Side-chain swaps in a minibinder against a Henriciella 2OG-Fe(II) oxygenase

The chemical problem at this site was to cover a stretch of β-strands rich in aliphatic and aromatic side chains, with charged residues around its edge. The target was a 2OG-Fe(II) oxygenase from Henriciella, or possibly one domain of it, and the binder was a 93-residue minibinder. Nothing was tested in a laboratory: every structure and every effect described here was computed.

Target sequence: MLGLFEMEVCFAVYPPGGFYDRHLDSFAGARNRVVSLVAYLNEDWEEARGGALAIWPEGAGESDAPAARIFPEPGGVVLMLSEAIPHAVEVTNEKRLGLAGWWRVNQSGMDRIDPLS

Starting binder sequence: MKELIIFLLRLILRLIEFIESMKKNKKFLRKLAKKIEREYDKHGELEVEIEFDEEDQKKFDEPLKILRKIGEELERIFNAIKILHEKFFKRKR

This is the structural model for those sequences.
């Protein structure tokens, strides 16, 4: 079952005022299972700066509150099934930096998209 | 069941290893953050590509190797979950 697992990385930047509305990530190829990682590169972070990663359970209603909010603290790492788990980046009041990565778990080949914009 | 727990423990250990590998060279991390900011300031794009010289690329090689190992543990975890799902909830043909 183990195939060649390809990984792609890039760096993500959110300027002050930046955000990303609730969405599911989309990758090339049908029925791909993609795991996304973000590793936060900010030197410090406080909740007043905003910029939380908001996460909903699969199938959540449009007006449901997030199940979790994760602030981009230094050294924080998040792994997520970004094609199945709705998520958003809440508005940030300060520049927000991250390393983003992607894997296909059951198939080879993957295109880059923003898992945690 | 015991195999899934073992794989999850391995994943956690690999994540810790990755975090430590990124923190190992704080000068490199500060240099990287400055490069990311400069590229953003030049182009205004949310996703930024960074060109490393040979010295800096070597410092990033270890974290990348650990990310590949994380991918291997993820594959083991998903395969184990698939087997459990087929045994406990549904059988599909």
């Amino acid at each position: 079952m183990l195939g060649l697992f390809e990984m792609e990385v890039c760096f993500a930047v959110y300027p002050p005022g930046g955000f990303y509305d609730r969405h599911l990530d989309s990758f090339a190829g049908a029925r791909n299972r993609v795991v996304s990682l973000v590793a936060y590169l900010n030197e410090d972070w406080e909740e007043a700066r905003g910029g939380a990663l908001a996460i909903w359970p699969e199938g959540a209603g449009e007006s449901d509150a997030p199940a979790a909010r994760i602030f981009p603290e230094p050294g924080g790492v998040v792994l997520m099934l970004s094609e199945a788990i709705p998520h958003a980046v809440e508005v940030t009041n300060e520049k927000r930096l991250g390393l983003a990565g992607w894997w296909r778990v059951n198939q080879s080949g993957m295109d880059r998209i923003d898992p945690l914009s | 069941m015991k195999e899934l727990i073992i794989f999850l423990l391995r994943l956690i250990l690999r994540l810790i290893e990755f975090i430590e590998s990124m923190k190992k060279n704080k000068k490199f991390l500060r240099k990287l953050a400055k490069k990311i900011e400069r590229e953003y300031d030049k182009h205004g794009e949310l996703e930024v590509e960074i060109e490393f010289d040979e010295e800096d690329q070597k410092k990033f090689d270890e974290p990348l190797k650990i990310l590949r190992k994380i991918g291997e543990e993820l594959e083991r975890i998903f395969n184990a979950i698939k087997i459990l799902h087929e045994k406990f909830f549904k059988r599909k043909r």

The binder met the target with three helices and a loop between the second and third. Each mutant was built from the reference, meaning the best design up to that point, and compared with it.

The first swap was Leu74→Ile in helix 3, where leucine lay against the target's Val35 and Trp103. The mutant scored level with the reference and was not kept. Isoleucine reached the same partners, suggesting that either isomer suited this nonpolar spot.

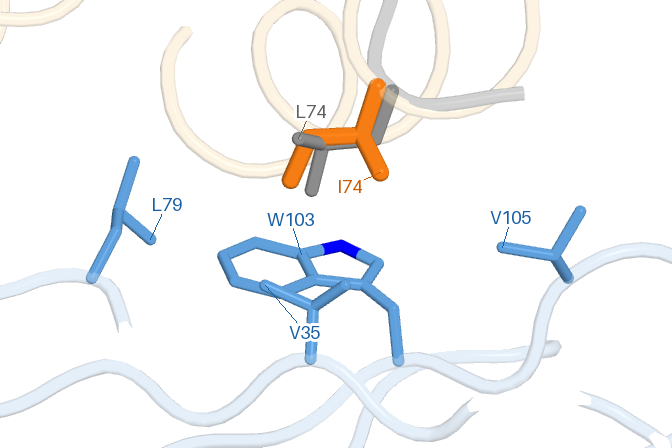
Leu74→Ile near target Val35, Leu79, Trp103 and Val105, with the old side chain gray, the new one orange and target residues blue. Dashes in these pictures mark polar contacts in a single prediction; the discussion ignores those that don't recur across predictions.

Gly71→Tyr replaced a helix 3 residue that only grazed target Phe5 and Trp103. It underperformed in silico by a wide margin and was dropped. The binder could no longer be placed reliably, probably because the helix ran too close to the target here to admit an aromatic ring.

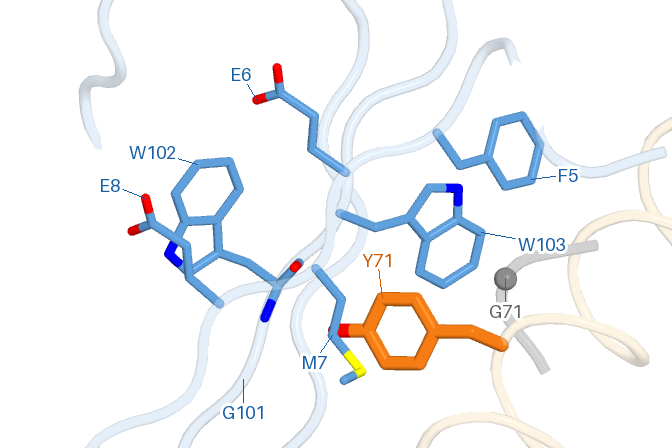
Gly71→Tyr with target Phe5, Met7 and Trp103 among the residues drawn.

In helix 1, Leu15→Met altered a side chain in faint contact with target Leu37, Val77 and Leu79. The ranking hardly moved, and the reference stood. Methionine settled against Val77 and Leu79, but the binder's Leu64 lost target Val9, which may have offset any gain.

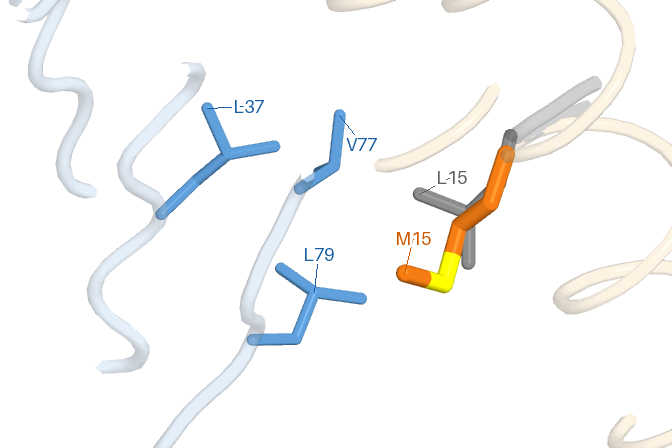
Leu15→Met beside target Leu37, Val77 and Leu79.

Leu67→Asn changed a helix 3 residue that nestled among target Met7, Leu37 and Trp103 and hydrogen-bonded to Trp103 through its backbone. The swap was computed to be highly unfavorable and was discarded. No dependable binding geometry emerged. An amide among these nonpolar groups would probably give up hydration without finding enough polar partners.

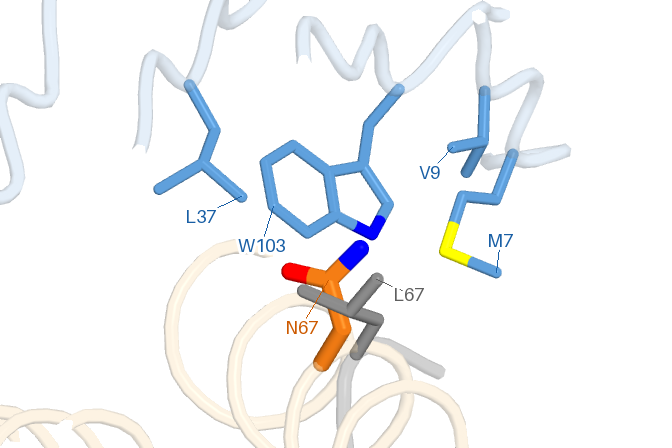
Leu67→Asn among target Met7, Val9, Leu37 and Trp103.

Another mutant combined Leu32→Met, Val48→Phe and Phe78→Ala. Leu32 in helix 2 touched target Phe11, Val48 in the loop shared a backbone hydrogen bond with Phe11, and Phe78 in helix 3 covered Arg33 and Val35. This mutant scored below the reference and was set aside. Met32 retained Phe11, Phe48 leaned on Val13 without the hydrogen bond, and Ala78 made no lasting contact; binder Glu47 also left target Cys10. Lost coverage at position 78 was a plausible cause, though no swap was isolated.

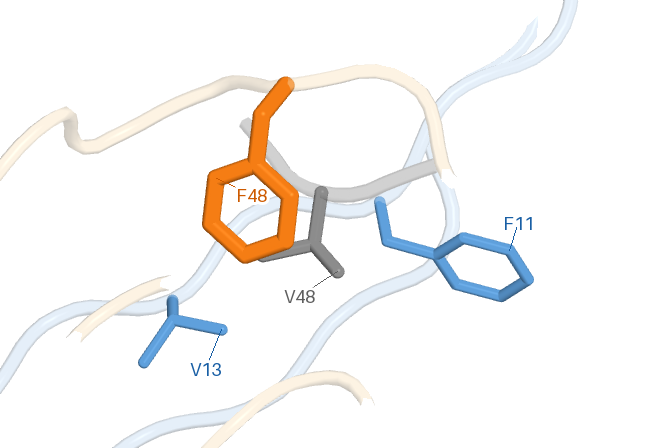
Val48→Phe next to target Phe11 and Val13.

Ile50→Met, Arg68→Leu and Leu74→Val were made together. Ile50 in the loop rested on target Phe11, Arg68 in helix 3 brushed Met7, and Leu74 met Val35 and Trp103. The combination ranked worse and was not carried forward. Its placement was too uncertain to assign contacts. Valine may have been too short to fill the space that leucine and isoleucine occupied, but the other swaps could equally have been responsible.

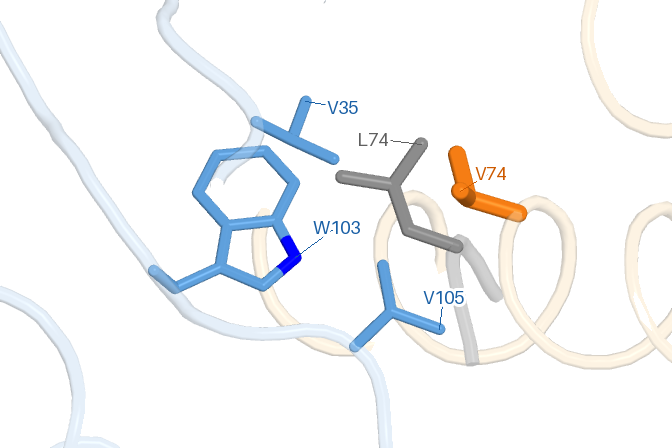
Leu74→Val near target Val35, Trp103 and Val105.

Ile50→Val, Leu64→Ile and Phe78→Arg affected residues touching target Phe11, Val9, and Arg33 with Val35, respectively. No clear difference was computed, so the reference remained. Val50 held on to Phe11, Ile64 only skimmed Met7 and Val9, and Arg78 lay along Phe5 and Val105. Arginine's long hydrocarbon stem may have supplied nonpolar contact that alanine could not.

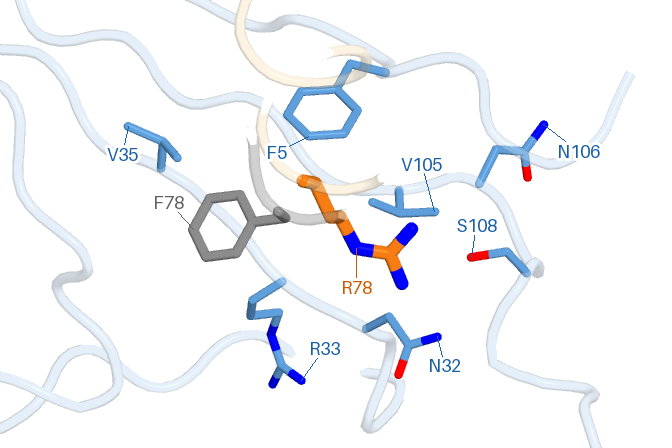
Phe78→Arg with target Phe5, Arg33, Val35 and Val105 among the residues drawn.

Lys82→Asp reversed a charge in helix 3, where lysine made marginal contact with target Met1. The modelled interaction got stronger, and this mutant became the reference. Asp82 formed a salt bridge with target Arg33, and binder Glu72 gained contact with Phe5. Exchanging a positive group for a negative one near the arginine was the likely reason.

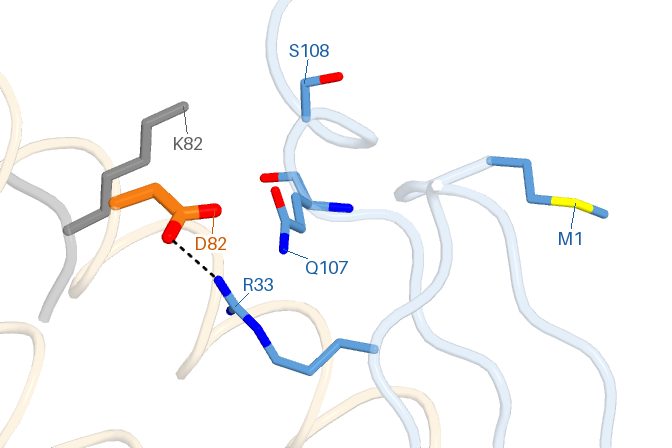
Lys82→Asp near target Met1, Arg33, Gln107 and Ser108.

Glu49→Asn was paired with Glu75→Val. Glu49 in the loop had no consistent partner, whereas Glu75 in helix 3 touched target Gly3, Leu4 and Val105 and hydrogen-bonded to the Leu4 backbone. The pair outperformed the reference in silico and replaced it. Asn49 still had no regular contact, Val75 sat against Phe5, and binder Phe78 lost target Leu81. A nonpolar neighbor may have suited the Phe5 ring, although removing negative charge at either position could also have helped.

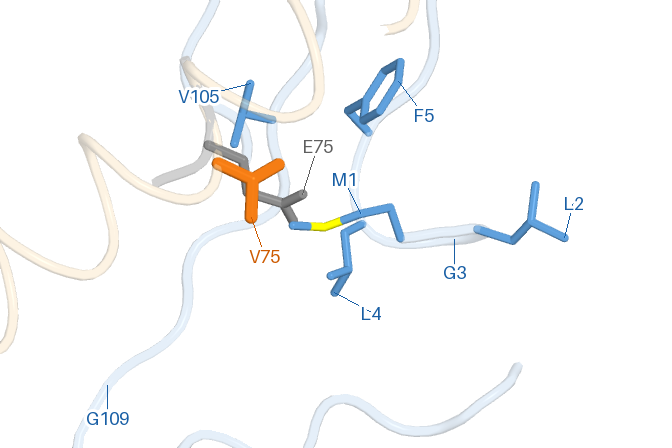
Glu75→Val with target Gly3, Leu4, Phe5 and Val105 among the residues drawn.

Leu74→Ile was then repeated in this background, where leucine still contacted target Val35 and Trp103. It scored about the same as the reference and was not adopted. Isoleucine kept both partners, while binder Leu15 gained Leu79 and Val75 gained Val105. The isomers again appeared interchangeable.

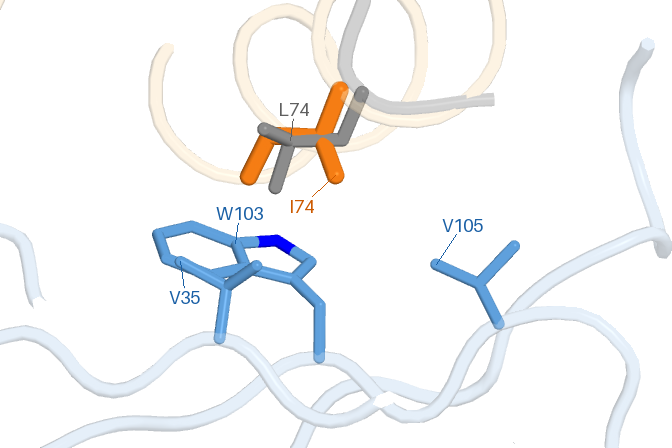
Leu74→Ile beside target Val35, Trp103 and Val105.

Lys2→Ile changed a helix 1 residue with no persistent target contact. The computed effect was neutral, leaving the reference in place. Isoleucine likewise found no partner, presumably being too far from the target. A salt bridge between binder Asp41 and target Lys95 disappeared without evident cost.

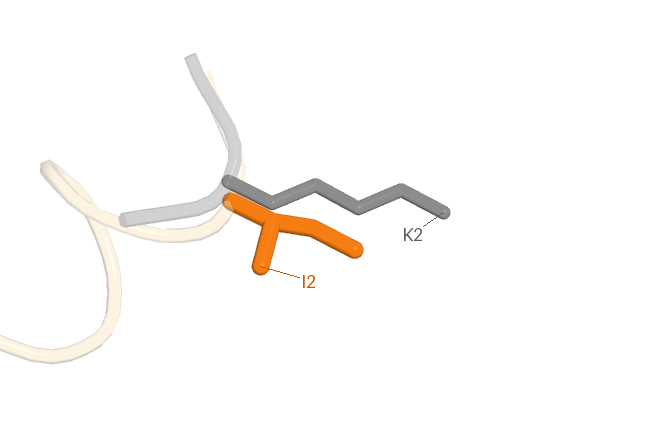
Lys2→Ile, with no target residue close enough to be drawn.

Met22→Leu, also in helix 1, replaced a side chain that lightly touched target Leu41. The mutant ranked alongside the reference and was not retained. Leucine grazed Ala39 instead, and binder Val75 picked up Val105. Position 22 seemed too peripheral for so conservative a swap to matter.

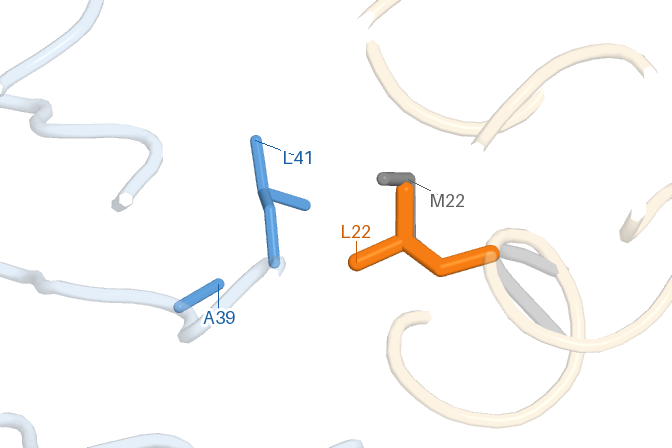
Met22→Leu near target Ala39 and Leu41.

Leu11→Tyr and Asp82→Ser were introduced together. Leu11 in helix 1 pressed on target Leu79, and Asp82 paired with Arg33. The modelled interaction became much weaker, and the mutant was rejected. It had no reliable docked arrangement. Serine could not form the salt bridge, but earlier designs had docked without it, so crowding by Tyr11 may have contributed too.

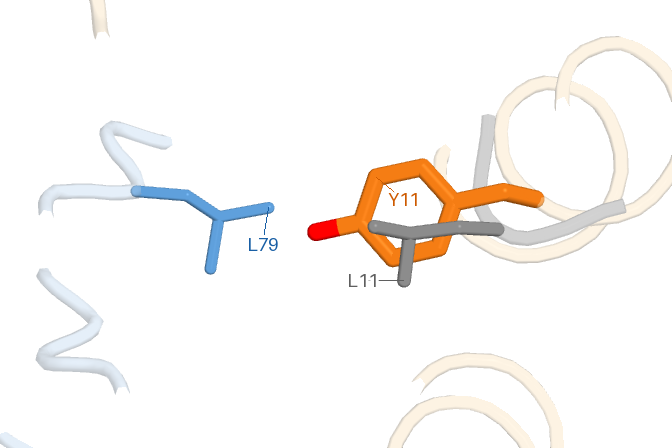
Leu11→Tyr beside target Leu79.

Tyr40→Thr came with Arg76→Lys. Tyr40 in helix 2 spanned target Val13 and Pro15, while Arg76 in helix 3 had no stable partner. Together they were computed to be unfavorable and were not kept. Thr40 reached only Val13, Lys76 remained unengaged, and binder Phe60 lost target Phe11. Removal of the aromatic ring was the more likely cause, although it was not tested alone.

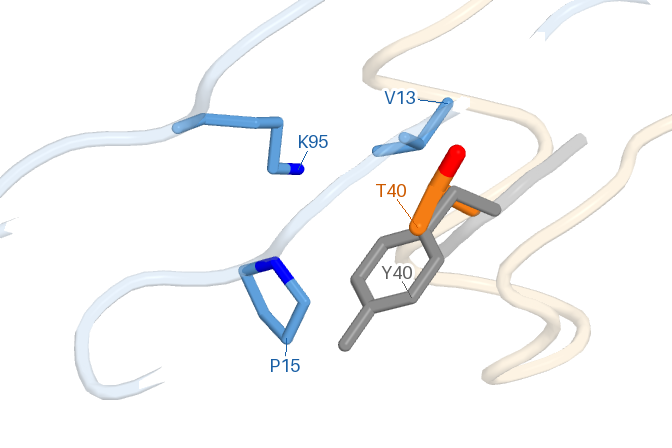
Tyr40→Thr near target Val13, Pro15 and Lys95.

Val48→Pro, Arg68→Tyr and Ile70→Met formed another mutant. Val48 shared its backbone hydrogen bond with target Phe11, Arg68 now lay against Met7, and Ile70 in helix 3 touched Trp103. The mutant scored above the reference and took its place. Pro48, which lacks a backbone NH, gave up the hydrogen bond but fitted against Phe11 and Val13. Tyr68 met Phe5, and Met70 reached both Leu79 and Trp103. Elsewhere, binder Phe18 and Leu67 gained Leu37 and Leu32 gained Leu41, while Glu37 left Lys95 and Glu47 left Cys10. Broader nonpolar coverage probably explained the improvement, but no single swap could be credited.

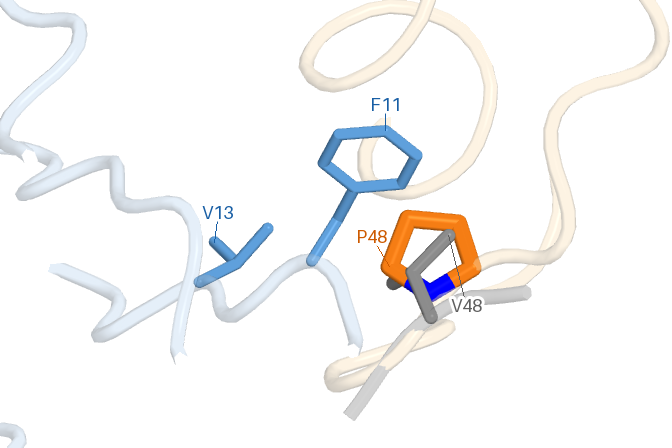
Val48→Pro next to target Phe11 and Val13.

Arg76→Glu and His85→Lys changed helix 3 residues that both lacked regular target contacts. The mutant neither outperformed nor underperformed in silico, and the reference was unchanged. Glu76 stayed unengaged, and Lys85 brought a like charge near target Arg33. Binder Leu15 gained Leu79, and binder Arg30 lost its salt bridge to Glu43. The contacts did not explain why these electrostatic changes carried no apparent penalty.

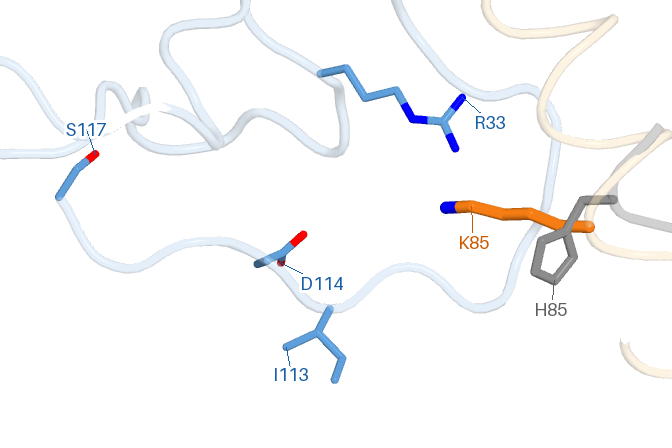
His85→Lys near target Arg33, Ile113, Asp114 and Ser117.

The best design overall carried Val48→Pro, Glu49→Asn, Arg68→Tyr, Ile70→Met, Glu75→Val and Lys82→Asp. It ranked far better than the starting binder, and its interface was predicted with confidence.

Final binder sequence: MKELIIFLLRLILRLIEFIESMKKNKKFLRKLAKKIEREYDKHGELEPNIEFDEEDQKKFDEPLKILYKMGEELVRIFNAIDILHEKFFKRKR

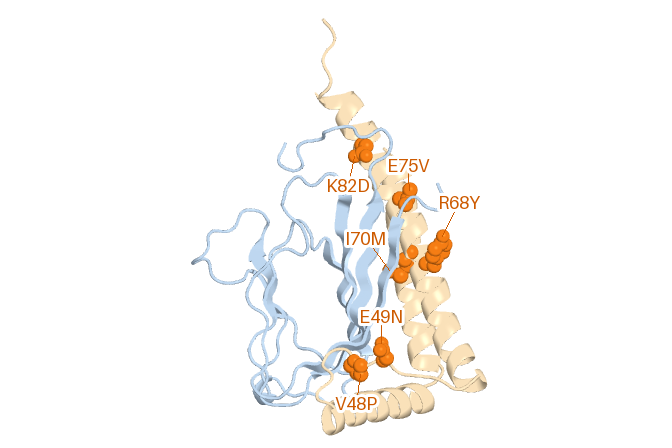
The final complex, with the target pale blue, the binder pale orange and side chains that differ from the start as orange spheres.

The predictions favored broad nonpolar coverage of this target's strands. Helix 3 carried much of it, with leucine at binder position 67 among target Met7, Leu37 and Trp103, leucine or isoleucine at 74, and a large side chain at 78. Binder Leu32, Ile36, Ile50, Phe52 and Phe60 surrounded target Phe11, Tyr40 covered Val13 and Pro15, and Leu11 and Phe18 lay over Leu79 and Val77. Aspartate at 82, facing target Arg33, was the only swap favored on its own; Pro48, Tyr68 and Met70 were favored as a group, as were Asn49 and Val75. The predictions argued most clearly against a bulky ring at 71 and a polar amide at 67. Less directly, since these swaps came in combinations, they disfavored tyrosine at 11, shorter side chains at 40, 74 and 78, and loss of the negative charge at 82.